Reshaping a minibinder for the prefoldin alpha subunit

The target is the alpha subunit of prefoldin from Strongyloidea.

Target sequence: MTRQEDEKVELFRTVVCEQLQAELAKAQKDRQEILKELQEYASLLVVVRNMQSNKAGKINIRTSLGHQVFVNAELDRKDTVIVKLAGDLFAELKLERAEIFITQKLEILRKKAEICLELASKTKATMKFLMAAIGEYDKLAAKKK

Starting binder: MSERIFKIVLIILELIADEAGGTLETFWEDGRLYIRVTTDYPVLQRFLEIFAADFNAFREERR

A model of the two together, with the target as the first chain:
């Protein structure tokens, strides 16, 4: 009985480590990907706001700031930017529309990153609780032997 | 917490109760989980307090 229960607990330890570690790693990876996207859109927002304040064609030609961002290379007096909407879909937007879109996108991405952080935190707490409970069982079982 | 992990937590708590010389039983009533424990092993009581707070579980008051 105790030997069979010890074997069951070792199985649970293995399953817990594999499943919860994978969930944690996925949540952390997903969060890091979202943070990269946030950085790119935040950089684009700065560019869009600078273009809004620059009236006389002082806008320098810029390369892509990342996969999310392109600016018009031929700028005389520009009031548009090209923005990645999703996947390979791009749109030319007026600066006012681009600012609204980018601000909304940032808010969505911030919320998604927070969800991933909460999931990772809950997964870590669950791992700590289970390892403590398994450790207590091992302690009690060892005293009887 | 997933349903699988929740079940594993309950099994481990049942094993702890058994090793402490008692039992841990669960039953559902009106959508609430009730836990009956026949041991007052202090470490198990702390685990049950944490578990109840996280899962809205209620301990049976009699032992």
């Amino acid at each position: 009985m105790t030997r069979q229960e010890d074997e069951k607990v070792e199985l649970f330890r293995t399953v817990v480590c594999e499943q919860l570690q994978a969930e944690l790693a996925k949540a952390q990876k997903d969060r890091q990907e979202i943070l990269k996207e946030l950085q790119e859109y935040a950089s684009l927002l700065v560019v869009v706001r600078n273009m809004q304040s620059n009236k006389a064609g002082k806008i320098n030609i810029r390369t892509s700031l990342g996969h999310q961002v392109f600016v018009n290379a031929e700028l005389d007096r520009k009031d548009t930017v090209i923005v990645k909407l999703a996947g390979d879909l791009f749109a030319e937007l007026k600066l006012e529309r681009a600012e609204i879109f980018i601000t909304q996108k940032l808010e969505i991405l911030r919320k998604k990153a927070e969800i991933c952080l909460e999931l990772a935190s809950k997964t870590k707490a669950t791992m700590k609780f289970l390892m403590a409970a398994i450790g207590e069982y091992d302690k009690l079982a060892a005293k009887k032997k | 917490m997933s349903e699988r992990i929740f079940k594993i937590v309950l099994i481990i708590l049942e094993l702890i109760a058994d090793e402490a010389g008692g039992t841990l039983e669960t039953f559902w009533e009106d959508g609430r989980l009730y836990i009956r424990v026949t041991t007052d092993y202090p470490v198990l009581q702390r685990f049950l307090e944490i578990f109840a707070a996280d899962f809205n579980a209620f301990r049976e008051e009699r032992r």

Every structure and binding outcome here is a computer prediction rather than a measurement.

Step 1. Carrying M1S/I11W, the binder probably binds more weakly than the starting design, which remains the current lead. In that design, Met1 rests on target Thr126 and Ile11 on target Phe12. The variant has no reliable placement, but serine may offer too little surface, or tryptophan too much bulk.

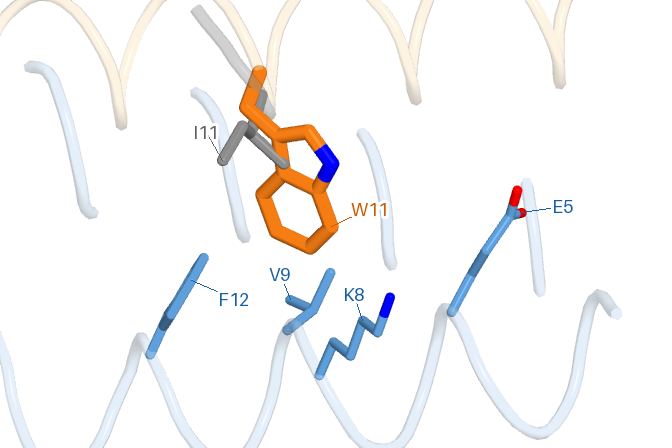
The I11W swap near target Glu5, Lys8, Val9 and Phe12, with the old side chain gray, the new one orange and target residues blue. In every panel, a dashed line is a polar contact in that particular model; some don't hold up in repeat predictions, and the text doesn't count them.

Step 2. The I5F/I11L/I12L change is predicted to hurt binding badly and is dropped. These first-helix isoleucines meet target Gln19 and Leu20 (Ile5), Phe12 (Ile11), and Phe12, Ala133 and Ile134 (Ile12). All the replacements are hydrophobic, so shape may be the problem, though no dependable complex emerges to show where.

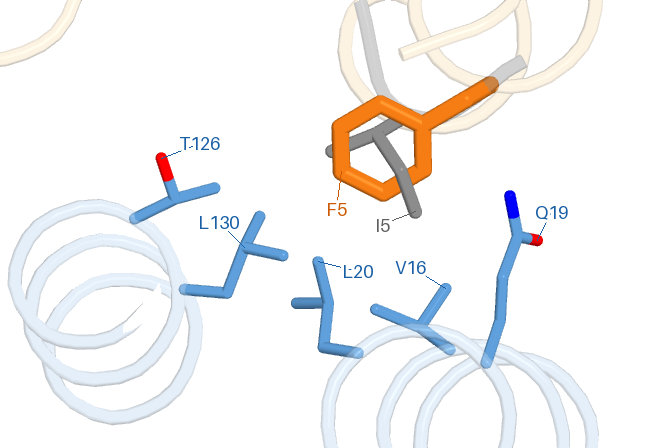
I5F beside target Val16, Gln19, Leu20, Thr126 and Leu130.

Step 3. The modelled grip of the E19R/V43L/F47W variant loosens sharply, so the current lead stays. Binder Glu19 forms a salt bridge with target Lys144, which arginine might repel. On the binder's second helix, Val43 touches target Glu136, while Phe47 lies across Phe129, Ala132, Ala133 and Glu136. Larger side chains could crowd that patch, but their placement is uncertain.

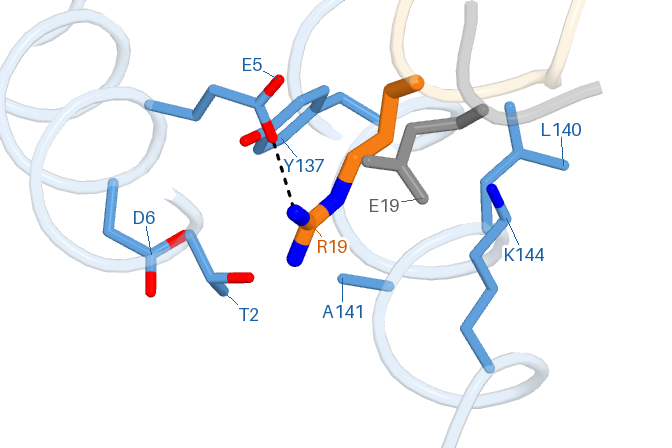
E19R with target Glu5, Tyr137, Leu140 and Lys144.

Step 4. Computed for Y34G/F47L: much weaker binding, and neither swap is kept. Binder Tyr34 sits on a strand with no lasting target contact, yet a flexible glycine there could destabilize the fold. Leucine also lacks the broad ring that Phe47 presents to the target. Either might explain why no clear binding position is found.

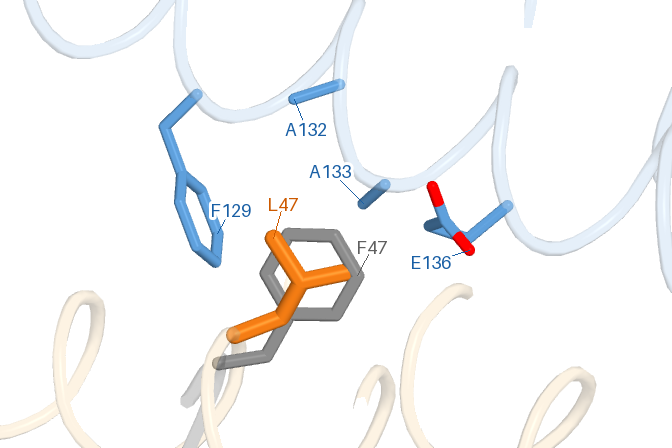
F47L against target Phe129, Ala132, Ala133 and Glu136.

Step 5. With V9K/L15K, the binder is expected to be far weaker than the current lead, which stands. On its first helix, Val9 contacts target Phe129 and Leu130, and Leu15 contacts Glu5 and Tyr137. The variant finds no convincing fit, plausibly because burying charged lysines in largely nonpolar surroundings is costly.

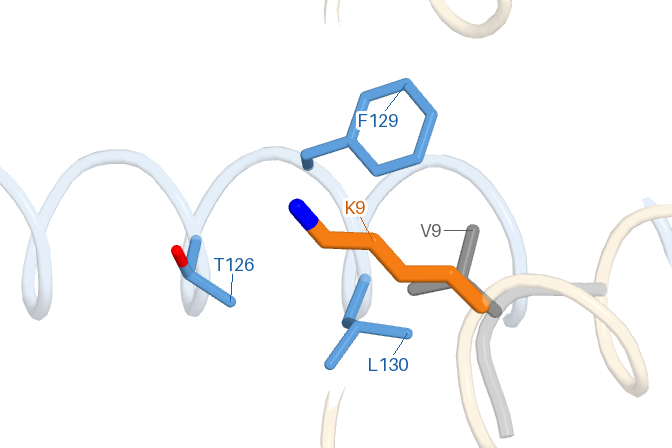
V9K, overlaid on the earlier design's pose, near target Thr126, Phe129 and Leu130.

Step 6. The E19I/Y41V change greatly hurts predicted binding and is discarded. The binder's loop residue Tyr41 hydrogen-bonds to target Glu136 and leans on Leu140; valine has neither its hydroxyl nor its reach. Branched isoleucine may also fit poorly where Glu19 meets target Tyr137 and Leu140. Without a trustworthy complex, both remain guesses.

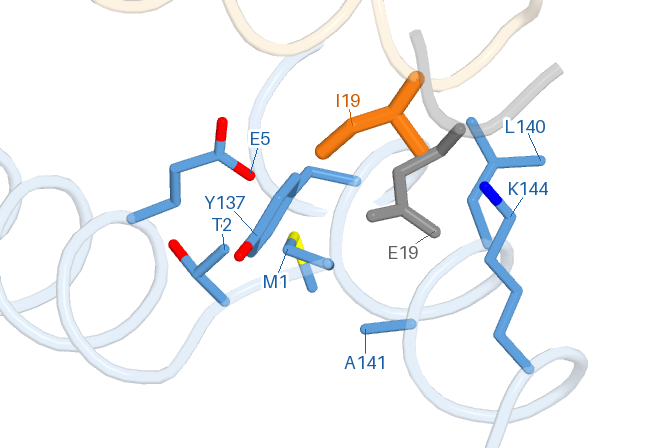
E19I near target Glu5, Tyr137, Leu140 and Lys144.

Step 7. The predicted grip of the L15E/F47V variant loosens greatly, leaving the current lead in place. Glutamate would put a negative charge where binder Leu15 touches target Glu5, and valine would cover less of the Phe129 patch than binder Phe47 does. Both could contribute, though the variant's position is unresolved.

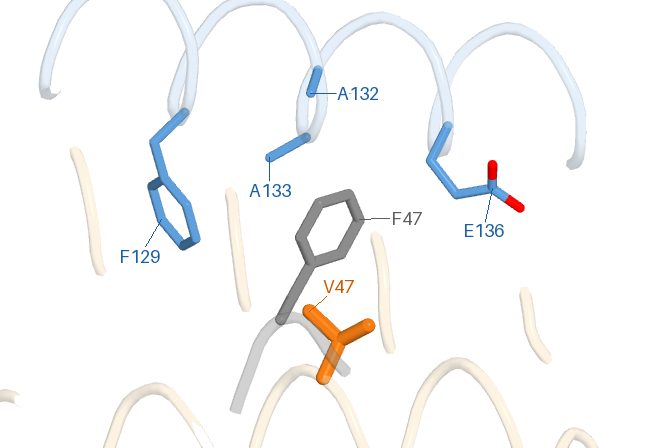
F47V, superimposed on the earlier pose, with target Phe129, Ala132, Ala133 and Glu136.

Step 8. Computed for E19D/A20L/V43L: far weaker binding, so all three are set aside. Aspartate shortens binder Glu19's reach toward target Lys144 while keeping its charge near Glu5. The leucines add bulk where binder Ala20 grazes target Leu140 and Val43 meets Glu136. Crowding is possible, but there is no reliable arrangement to inspect.

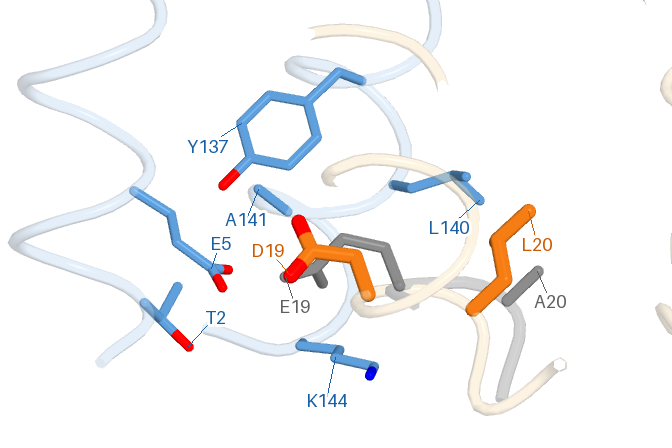
E19D/A20L, placed on the earlier pose, near target Glu5, Tyr137, Leu140 and Lys144.

Step 9. Carrying R4E/F51Y, the binder probably binds much more weakly, and the current lead is unchanged. Binder Arg4 hydrogen-bonds to target Gln19, a link the shorter, oppositely charged glutamate may not reproduce. Binder Phe51 only brushes target Phe129, so its contacts say little about the added hydroxyl. The variant cannot be placed with confidence.

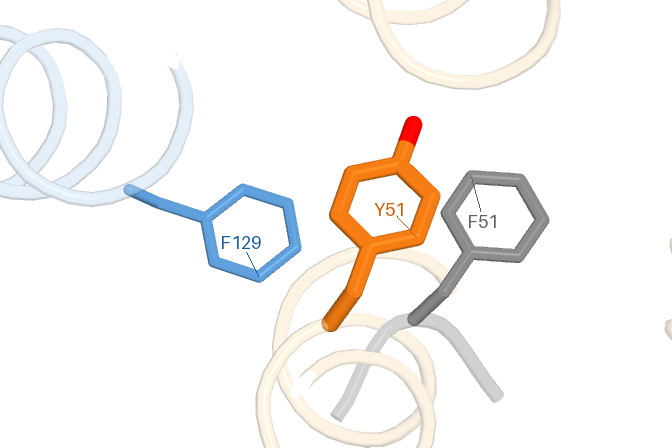
F51Y next to target Phe129.

Step 10. The V9M/V43E/E49D change is computed to hurt binding severely and is rejected, with no settled fit. Methionine keeps binder position 9 nonpolar beside target Phe129 and Leu130, and binder Glu49 has no consistent target contact to lose. The likeliest suspect is V43E, which would set an acid against target Glu136.

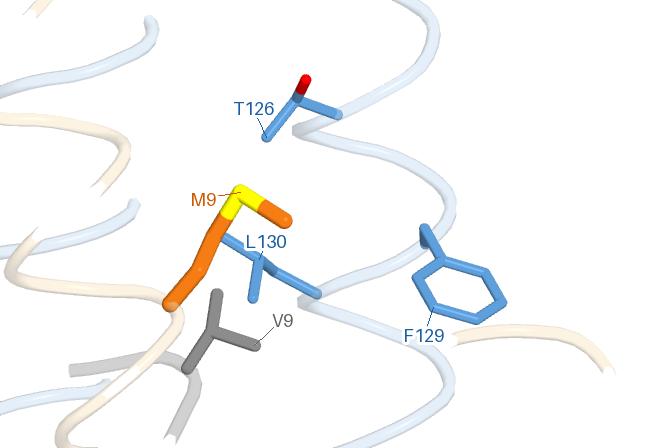
V9M near target Thr126, Phe129 and Leu130.

Step 11. In the model, the D18N/F47S variant's grip loosens drastically, so the current lead holds. Asparagine removes binder Asp18's charge near target Glu5, which ought to ease repulsion. Small, polar serine, however, gives up the Phe47 ring over target Phe129 and Ala133. That loss seems the better explanation, although the variant lacks a credible placement.

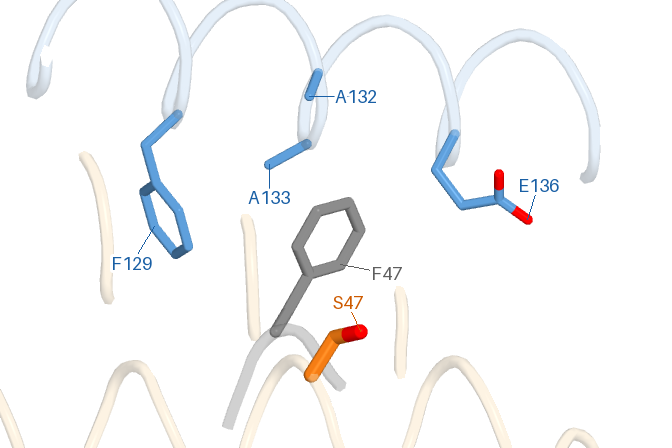
F47S, laid over the earlier pose, beside target Phe129, Ala132, Ala133 and Glu136.

Step 12. Computed for M1P/V9M: tighter binding, making this the current lead. Pro1 only skims target Thr126, where Met1 rested, while Met9 keeps valine's contacts with Phe129 and Leu130. Binder Leu13 now reaches target Phe129, and binder Ile5 leaves Leu20. The first helix may be seated better, though neither swap can take sole credit. Step 10's loss now looks more attributable to V43E or E49D.

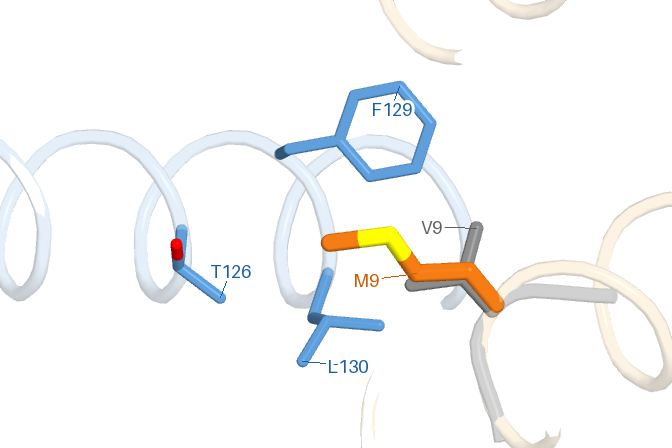
The V9M swap with target Thr126, Phe129 and Leu130.

Step 13. Carrying L15F/E19A, the binder is probably stronger, and it becomes the current lead. Phe15 retains leucine's contacts with target Glu5 and Tyr137 and adds target Lys8 and Val9. Ala19 still touches target Tyr137 and Leu140, shedding both the Lys144 salt bridge and the like-charge pairing with Glu5. Binder Ile5 regains target Leu20. Wider packing and less repulsion together appear to outweigh the lost bridge.

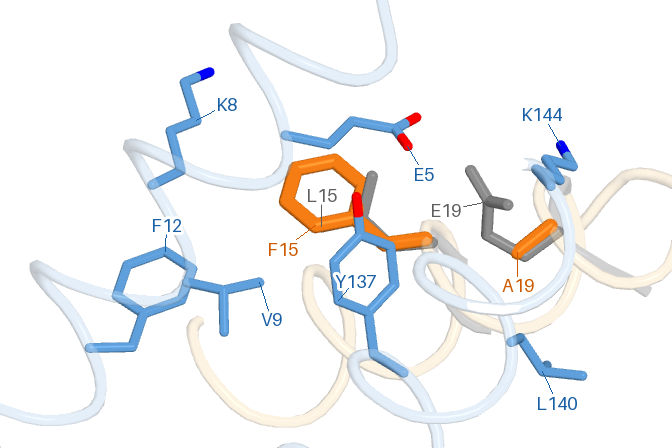
L15F/E19A among target Glu5, Lys8, Val9, Phe12, Tyr137, Leu140 and Lys144.

Step 14. The P1S/F15D change is expected to hurt binding heavily and is not kept. Serine replaces the binder proline by target Thr126. Probably more important, aspartate removes the ring spanning target Glu5, Lys8, Val9 and Tyr137 and brings a negative charge toward Glu5. No dependable complex is available to confirm this.

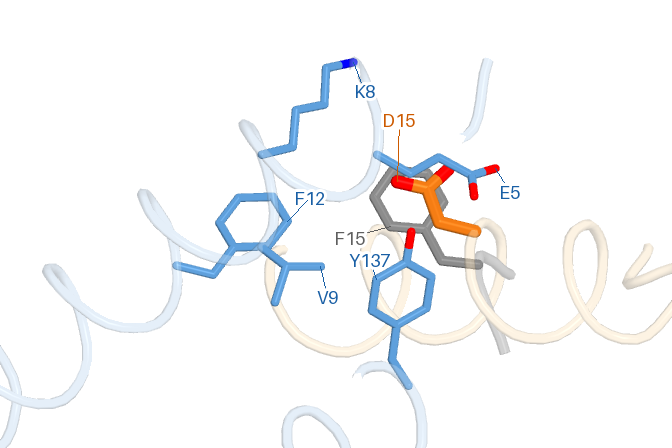
F15D, mapped onto the earlier pose, with target Glu5, Lys8, Val9, Phe12 and Tyr137.

Step 15. The computed grip of the I12R/F15Y/I16L variant loosens greatly, and the current lead stays. Arginine would bury a charge where binder Ile12 meets target Phe12, Ala133 and Ile134, a plausible reason no clear fit appears. The hydroxyl added to binder Phe15, or reshaping binder Ile16 against target Ala133 and Tyr137, could also matter.

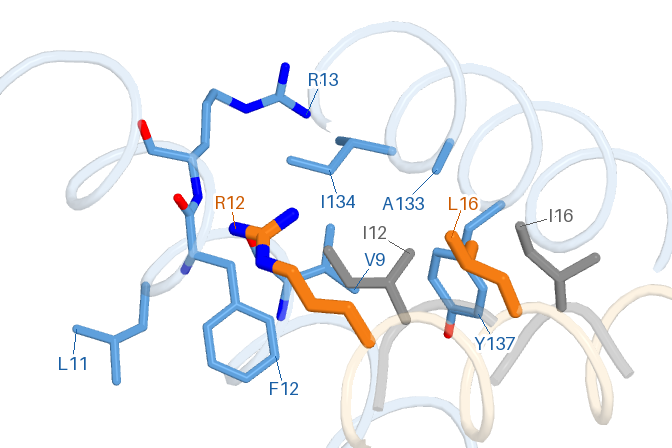
I12R/I16L, overlaid on the earlier pose, near target Phe12, Ala133, Ile134 and Tyr137.

Step 16. Computed for I11T/I12L/D18N: tighter binding, and this becomes the current lead. Thr11 still touches target Phe12, and Leu12 keeps Phe12, Ala133 and Ile134, although binder Met9 loses target Leu130. Asn18 hydrogen-bonds to target Glu5, where aspartate faced a like charge. That is the most apparent gain, but the swaps are not tested separately. I12L and D18N may therefore have been let down by their companions in steps 2 and 11.

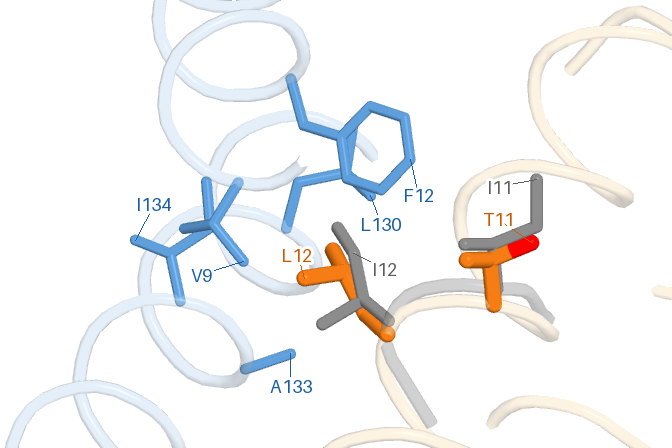
I11T/I12L beside target Val9, Phe12, Leu130, Ala133 and Ile134.

The best design overall carries M1P/V9M/I11T/I12L/L15F/D18N/E19A. It is predicted to bind far better than the start, with a confidently modelled interface.

Final binder: PSERIFKIMLTLLEFIANAAGGTLETFWEDGRLYIRVTTDYPVLQRFLEIFAADFNAFREERR

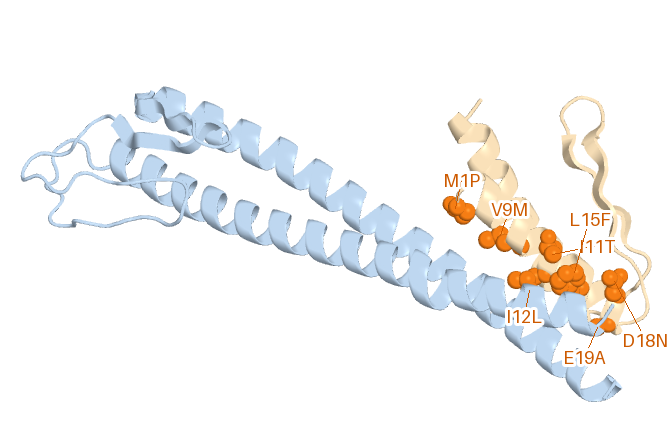
The whole final complex, with the target pale blue, the binder pale orange and side chains that differ from the start as orange spheres.

For this target, the predictions favor a mostly nonpolar binder face. On the first helix, Ile5 meets target Leu20, while Ile8, Thr11 and Leu12 gather around target Phe12. Binder Met9 and Leu13 cover target Phe129, Ile16 lies against Ala133 and Tyr137, and Phe15 provides a broad ring between Tyr137 and the target's N-terminal helix. On the second helix, Val43, Phe47 and Ile50 cover the target from Phe129 to Glu136.

Polar links complete the modelled interface: binder Arg4 to target Gln19, Asn18 to Glu5, Tyr41 to Glu136, and a salt bridge from Glu61 to Lys122. Near target Glu5, the predictions favor neutral binder residues, with a hydrogen-bond donor at position 18 and a small side chain at 19.

They disfavor charges at binder positions 9, 12 and 15, acids facing target Glu5 or Glu136, and replacing binder Phe47, where every alternative appears in a design with much weaker predicted binding. Because the swaps always come in groups, each of these preferences remains an inference.